The starting design is a 90-residue minibinder that sits against a thioredoxin family protein from the Bacteroidota/Chlorobiota group, meeting it with one strand and two helices. Every structure and binding outcome described here is computed, and none is measured.

Target sequence: MARSYDAPVLLFKHSAACGISHAVRRRLEALTAPDDPPVYEVVVQHTPGLSQEIARRFGVRHASPQVLLLWRGEAVYDASHSRIRAEAVRAALPRSSPR

Starting binder sequence: GNNYENAPKVTLTVEPESEEERDEVAALGARAAMSILKEGVEKGIPVMLTLKIKREEVPFYSELVERAIKEGEEEDLLELLEEFIRDLLQ

Predicted starting complex, target first:
């Protein structure tokens, strides 16, 4: 995740067959401000094995829906299911970022 | 059985009669959805609930409530359902 070395990035693991994942996706649509991280969506049904690779690479147990906030190649925050909230993502952003 | 292909199916339609009722009905719909899914957990029967809101039909499974209880997220799940219903009613 080379993009996360420049600024934090939110990786969103979406399950298209699950209503809770659709509900979470709508919550994440609030992340549109300039200071919000860009959101990359992975649909778990379309990419077999990728979710397992993400879990292994970042040391975070698989779940869907799930978000991982990536900063400098590491997962600095993760949440799944009903705990996924735009304000929680914002609160987890690195605080010292003068540019 | 343990999958939802043959599970009892329940459809809950959330349809307020006026704009003034929208938030109240969304809250009622969320509580009703939670109650239906929770019944499946209590009886040990996988239940699939379809929320029908305007043109949208969205499936929810009793496993969601089982997980939420185990993880102490019941209130968070209820809040998520209410937000979702309210957003779709707009």

On the binder's third strand, V58 and F60 rest against target G19, with which P59 forms a backbone hydrogen bond. The second helix places L64 against target I20 and R67 against target H81. From the third helix, L80 nestles among target I20, A23, V24, R27 and S82, while F84 covers target H22, A23 and R26. Salt bridges join the same helix's E73 to target R83, D76 and E79 to target R85, and E83 to target R27. Each variant mutates the best binder so far, called the reference, and is compared with it.

The first variant combines Y to I at position 61 with L to V at position 88, and its predicted affinity is far lower. In the reference, Y61 only grazes target A17, as L88 does target R26. The variant cannot be placed reliably on the target, a loss these light contacts do not explain.

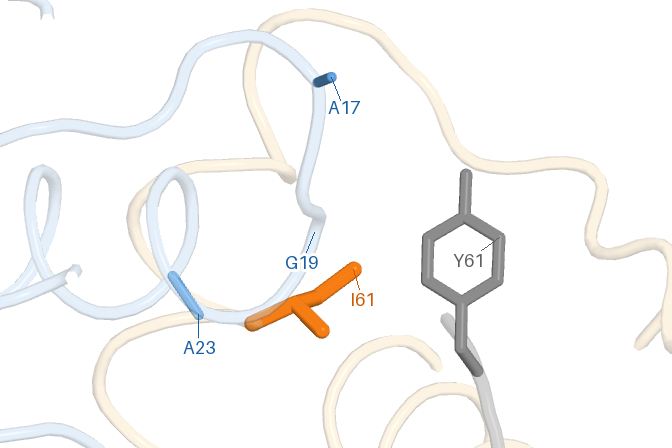
Y to I at position 61, overlaid on the reference pose near target A17, G19 and A23, with the old side chain gray, the new one orange and target residues blue. Dashes in these pictures mark polar contacts in a single prediction; the discussion ignores those that don't recur across predictions.

With R to Y at position 67, the binder outperforms the reference in silico. Both side chains lie against target H81, but an aromatic ring may suit the histidine better, and shedding a positive charge may help near an arginine-rich surface. Y67 is carried forward.

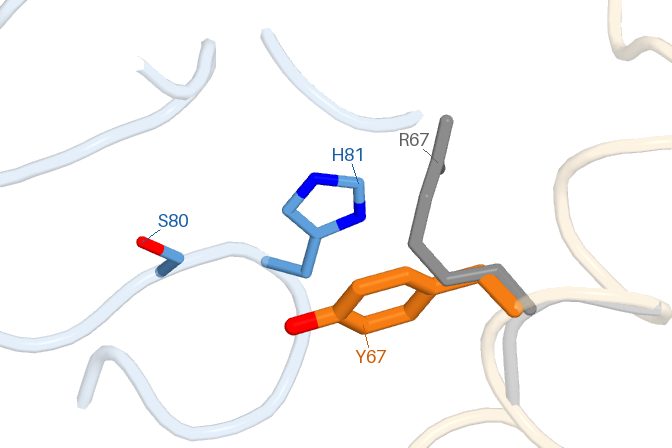
R to Y at position 67, beside target S80 and H81.

Mutating E to S at position 71 and E to G at position 83 lowers predicted affinity sharply. E71 only brushes target R83, whereas E83 forms a salt bridge with target R27. No dependable complex emerges. Glycine removes that charge pair and may loosen the third helix, although its effect is not isolated.

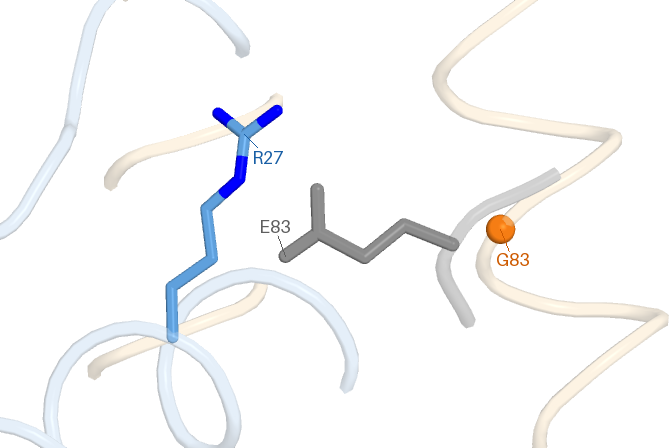
E to G at position 83, overlaid on the reference pose by target R27.

A variant with Y to S at position 67 and D to Y at position 87 underperforms badly in silico. It gives up the ring against target H81 and the salt bridge that D87 makes with target R26 in this reference. Either loss could explain why its placement is uncertain.

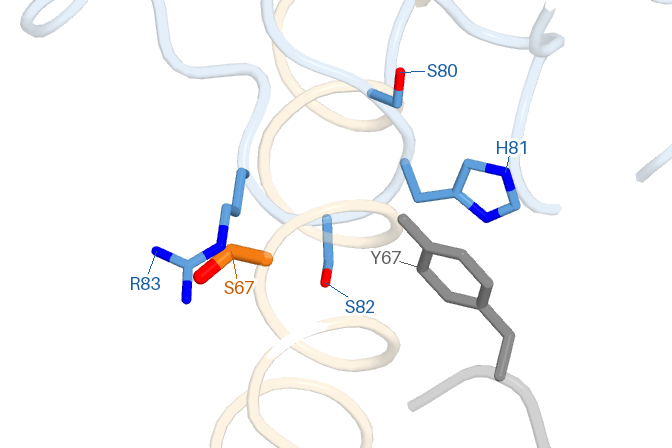
Y to S at position 67, superimposed on the reference pose near target S80 to R83.

R to E at position 55 leaves predicted affinity essentially unchanged. This loop position makes no lasting contact with the target with either charge, which probably explains the indifference. The reference keeps R55.

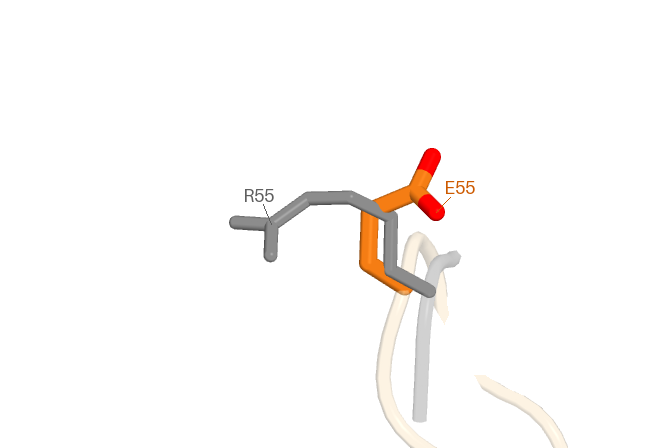
R to E at position 55, with no target residue near enough to draw.

For Y to F at position 61 alone, predicted affinity is much lower. The mutation removes just a hydroxyl from a residue that skims target A17, yet the binder no longer has a well-defined position. The hydroxyl may support the binder's own structure, but the interface contacts offer no explanation.

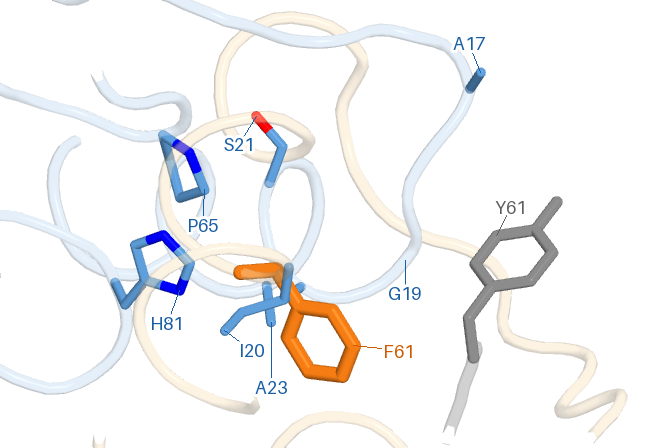
Y to F at position 61, overlaid on the reference pose near target A17, G19 and I20.

L to T at position 80 also underperforms by a wide margin in silico. The leucine fills a patch formed by target I20, A23, R27 and S82, and without it no reliable arrangement is found. Threonine is shorter, more polar and less suited to a helix, so it probably leaves this patch poorly covered.

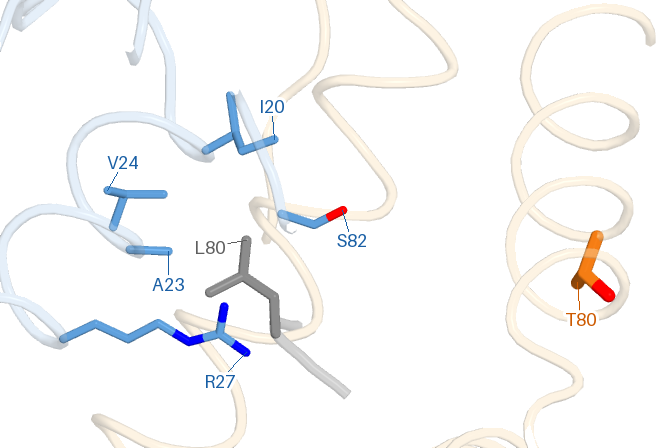
L to T at position 80, set on the reference pose among target I20, A23, V24, R27 and S82.

Pairing V to A at position 58 with F to Y at position 60 gives far lower predicted affinity. Both original residues press against target G19, flanking the backbone hydrogen bond made by P59. The variant docks without certainty, perhaps because a smaller side chain or an added hydroxyl disturbs this close approach.

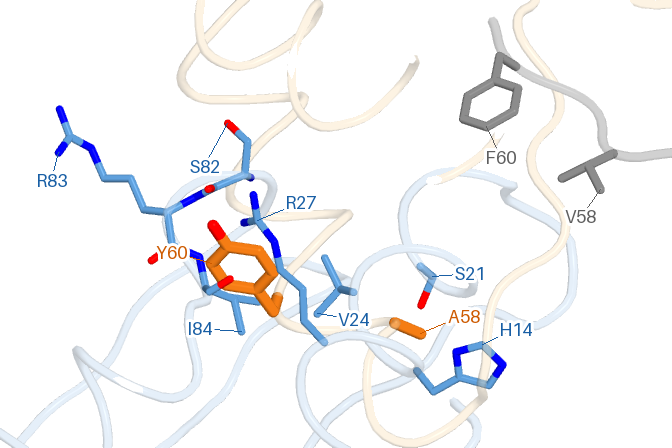
V to A at position 58 and F to Y at position 60, overlaid on the reference pose with target S21, V24, R27 and S82.

When F to Y at position 60 comes with D to A at position 87, the variant greatly underperforms in silico. The ring against target G19 gains a hydroxyl, the acid paired with target R26 disappears, and no trustworthy pose remains. Two poor outcomes cast suspicion on Y60, though neither tests it alone.

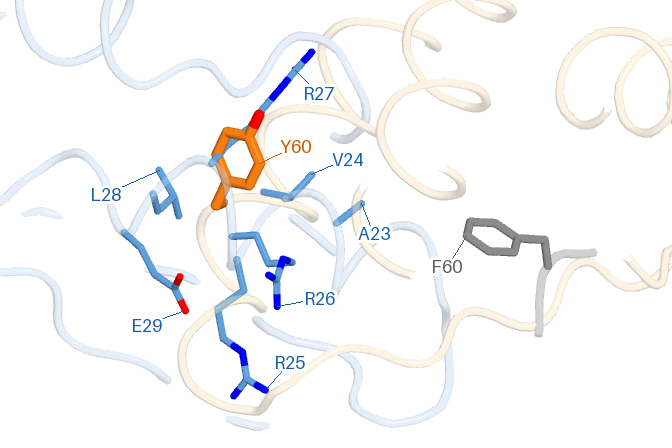
F to Y at position 60, superimposed on the reference pose with target A23 to E29.

Predicted affinity is higher with P to K at position 16 and V to F at position 58. Position 16 lies in a loop and has no stable target contact before or after. Where V58 meets target G19, F58 lies against target H22, suggesting a useful contact between rings, although the loop mutation may contribute indirectly. Both mutations enter the reference.

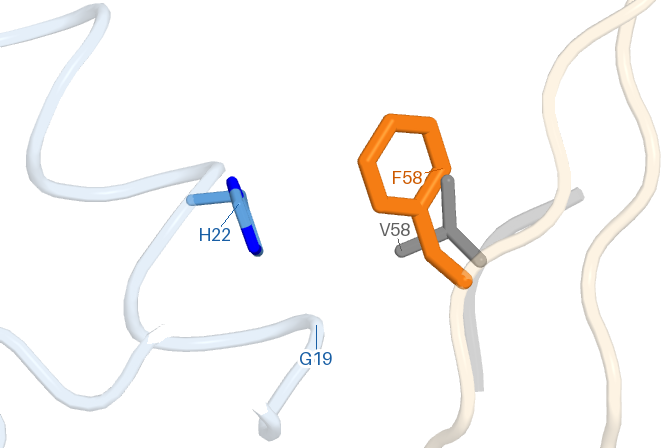
V to F at position 58, beside target G19 and H22.

The variant with N to H at position 3 performs about as well as the reference in silico. Neither residue engages the target consistently from this loop near the binder's amino terminus, and N3 stays.

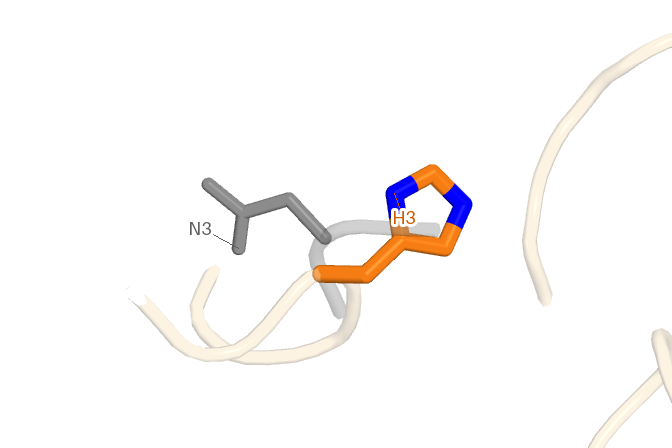
N to H at position 3, with no target residue within drawing range.

Together, F to W at position 84 and D to E at position 87 make predicted affinity much lower. W84 retains the contacts with target A23 and R26 but loses target H22. E87 lies more fully against target R26 than D87 does, and E83 gains packing against target R27. These additions evidently do not compensate, possibly because the bulkier tryptophan fits the target helix less well.

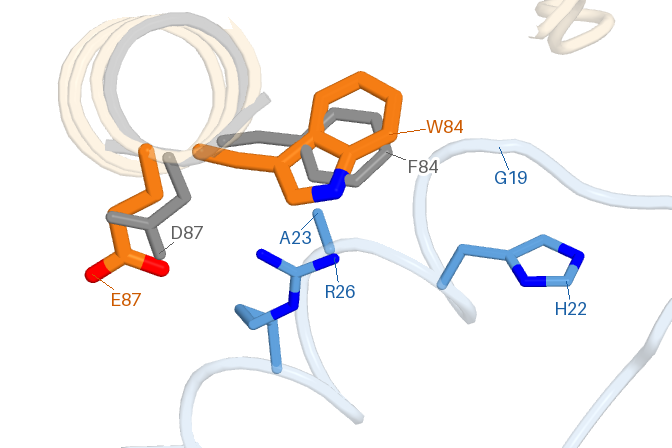
F to W at position 84 and D to E at position 87, with target G19, H22, A23 and R26.

E to M at position 73 with L to K at position 80 underperforms severely in silico. In the reference, E73 forms a hydrogen bond with target S82 and a salt bridge with target R83, which methionine cannot reproduce. Lysine would bring a positive charge into the leucine's largely nonpolar site beside target R27. Either could account for the lack of a settled pose.

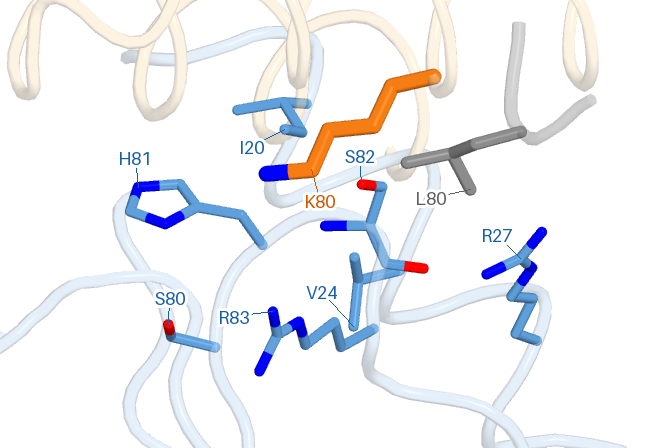
L to K at position 80, overlaid on the reference pose near target I20, V24, R27 and S82.

Predicted affinity falls steeply with D to S at position 76 and E to W at position 83. These mutations remove the acids that pair with target R85 and R27, respectively, and the binder's placement becomes unreliable. The result suggests that charge pairing matters here, though tryptophan's bulk may also interfere.

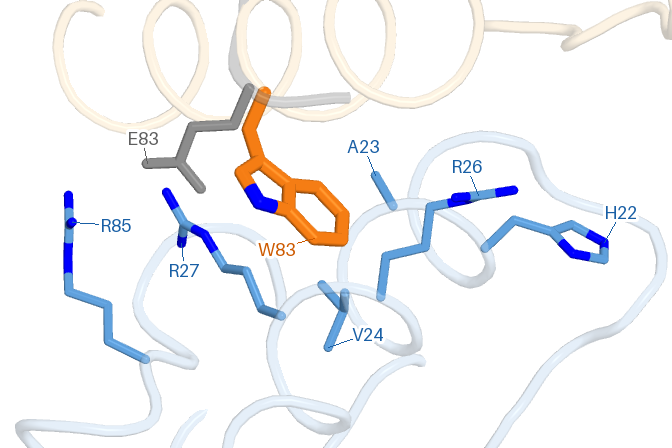
E to W at position 83, set on the reference pose near target R26, R27 and R85.

A variant carrying F to Y at both positions 58 and 84 strongly underperforms in silico. Both phenylalanines touch target H22, and F84 also covers target A23 and R26. No convincing complex is predicted, perhaps because a hydroxyl is costly to bury without a hydrogen-bonding partner.

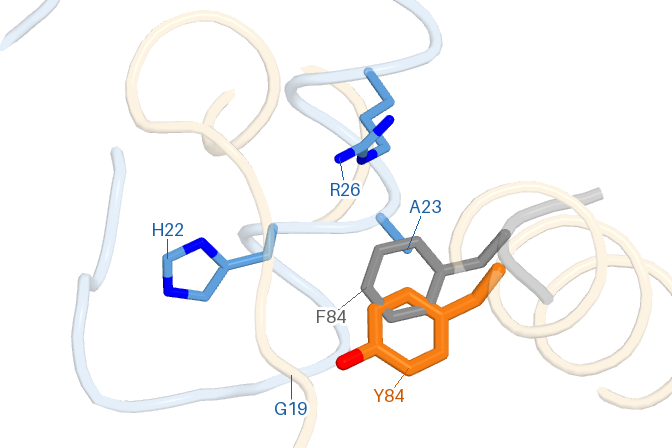
F to Y at position 84, overlaid on the reference pose with target G19, H22, A23 and R26.

With F to Y at position 58 and E to Y at position 73, predicted affinity is again far lower. Y58 loses target H22 and finds no other steady partner. Y73 still leans on target R83, but the salt bridge is gone, as is the hydrogen bond to target S82. Both sites lose interactions, so both may contribute.

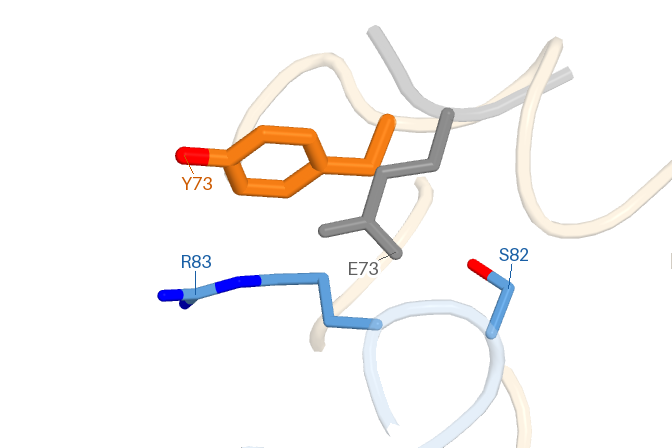
E to Y at position 73, beside target S82 and R83.

Combining P to V at position 8 with L to D at position 64 yields a variant that outperforms the reference in silico. Position 8, on the first strand, has no persistent target contact in either form, and D64 lies against target I20 just as L64 does. The contacts do not explain the gain. Valine may suit the strand better than proline, or another acid may complement the target's arginines. Both mutations are kept.

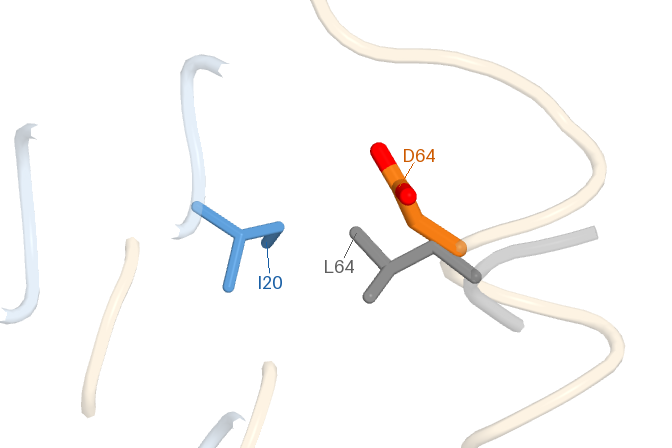
L to D at position 64, beside target I20.

This variant is the best design overall, with a confidently modelled interface and far higher predicted affinity than the start. It carries V8, K16, F58, D64 and Y67, the last of which also forms a hydrogen bond with target H81 in this complex.

Final binder sequence: GNNYENAVKVTLTVEKESEEERDEVAALGARAAMSILKEGVEKGIPVMLTLKIKREEFPFYSEDVEYAIKEGEEEDLLELLEEFIRDLLQ

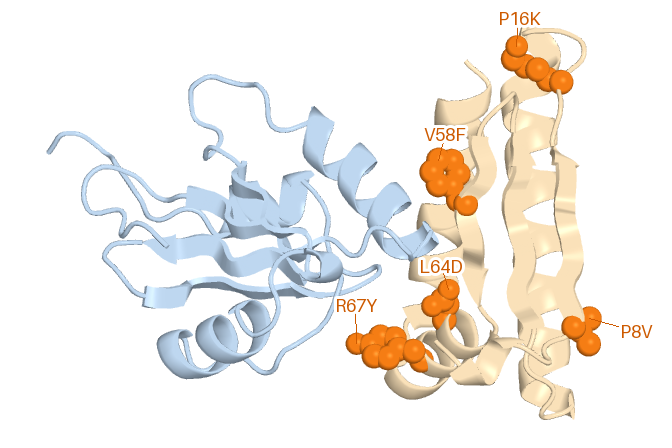
The final complex, with the target pale blue, the binder pale orange and side chains that differ from the start as orange spheres.

For this target, the predictions favor a nonpolar center bordered by acids. At the center are leucine at binder position 80, against target I20, A23 and V24, and phenylalanine at 84, across target H22, A23 and R26. Acids at binder positions 73, 76, 79 and 83 face target R83, R85 and R27, and tyrosine is preferred to arginine at 67, beside target H81. Along the strand, the favored arrangement has F58 against target H22, the P59 backbone bonded to target G19, and F60 over target G19 and I20.

The clearest substitutions to avoid are threonine at binder position 80 and phenylalanine at 61, where tyrosine matters despite its slight contact. With less certainty, because the evidence comes from paired mutations, the predictions also disfavor removing the acids that pair with target arginines, putting lysine at 80 or tryptophan at 84, and adding hydroxyls to the rings at 58, 60 and 84.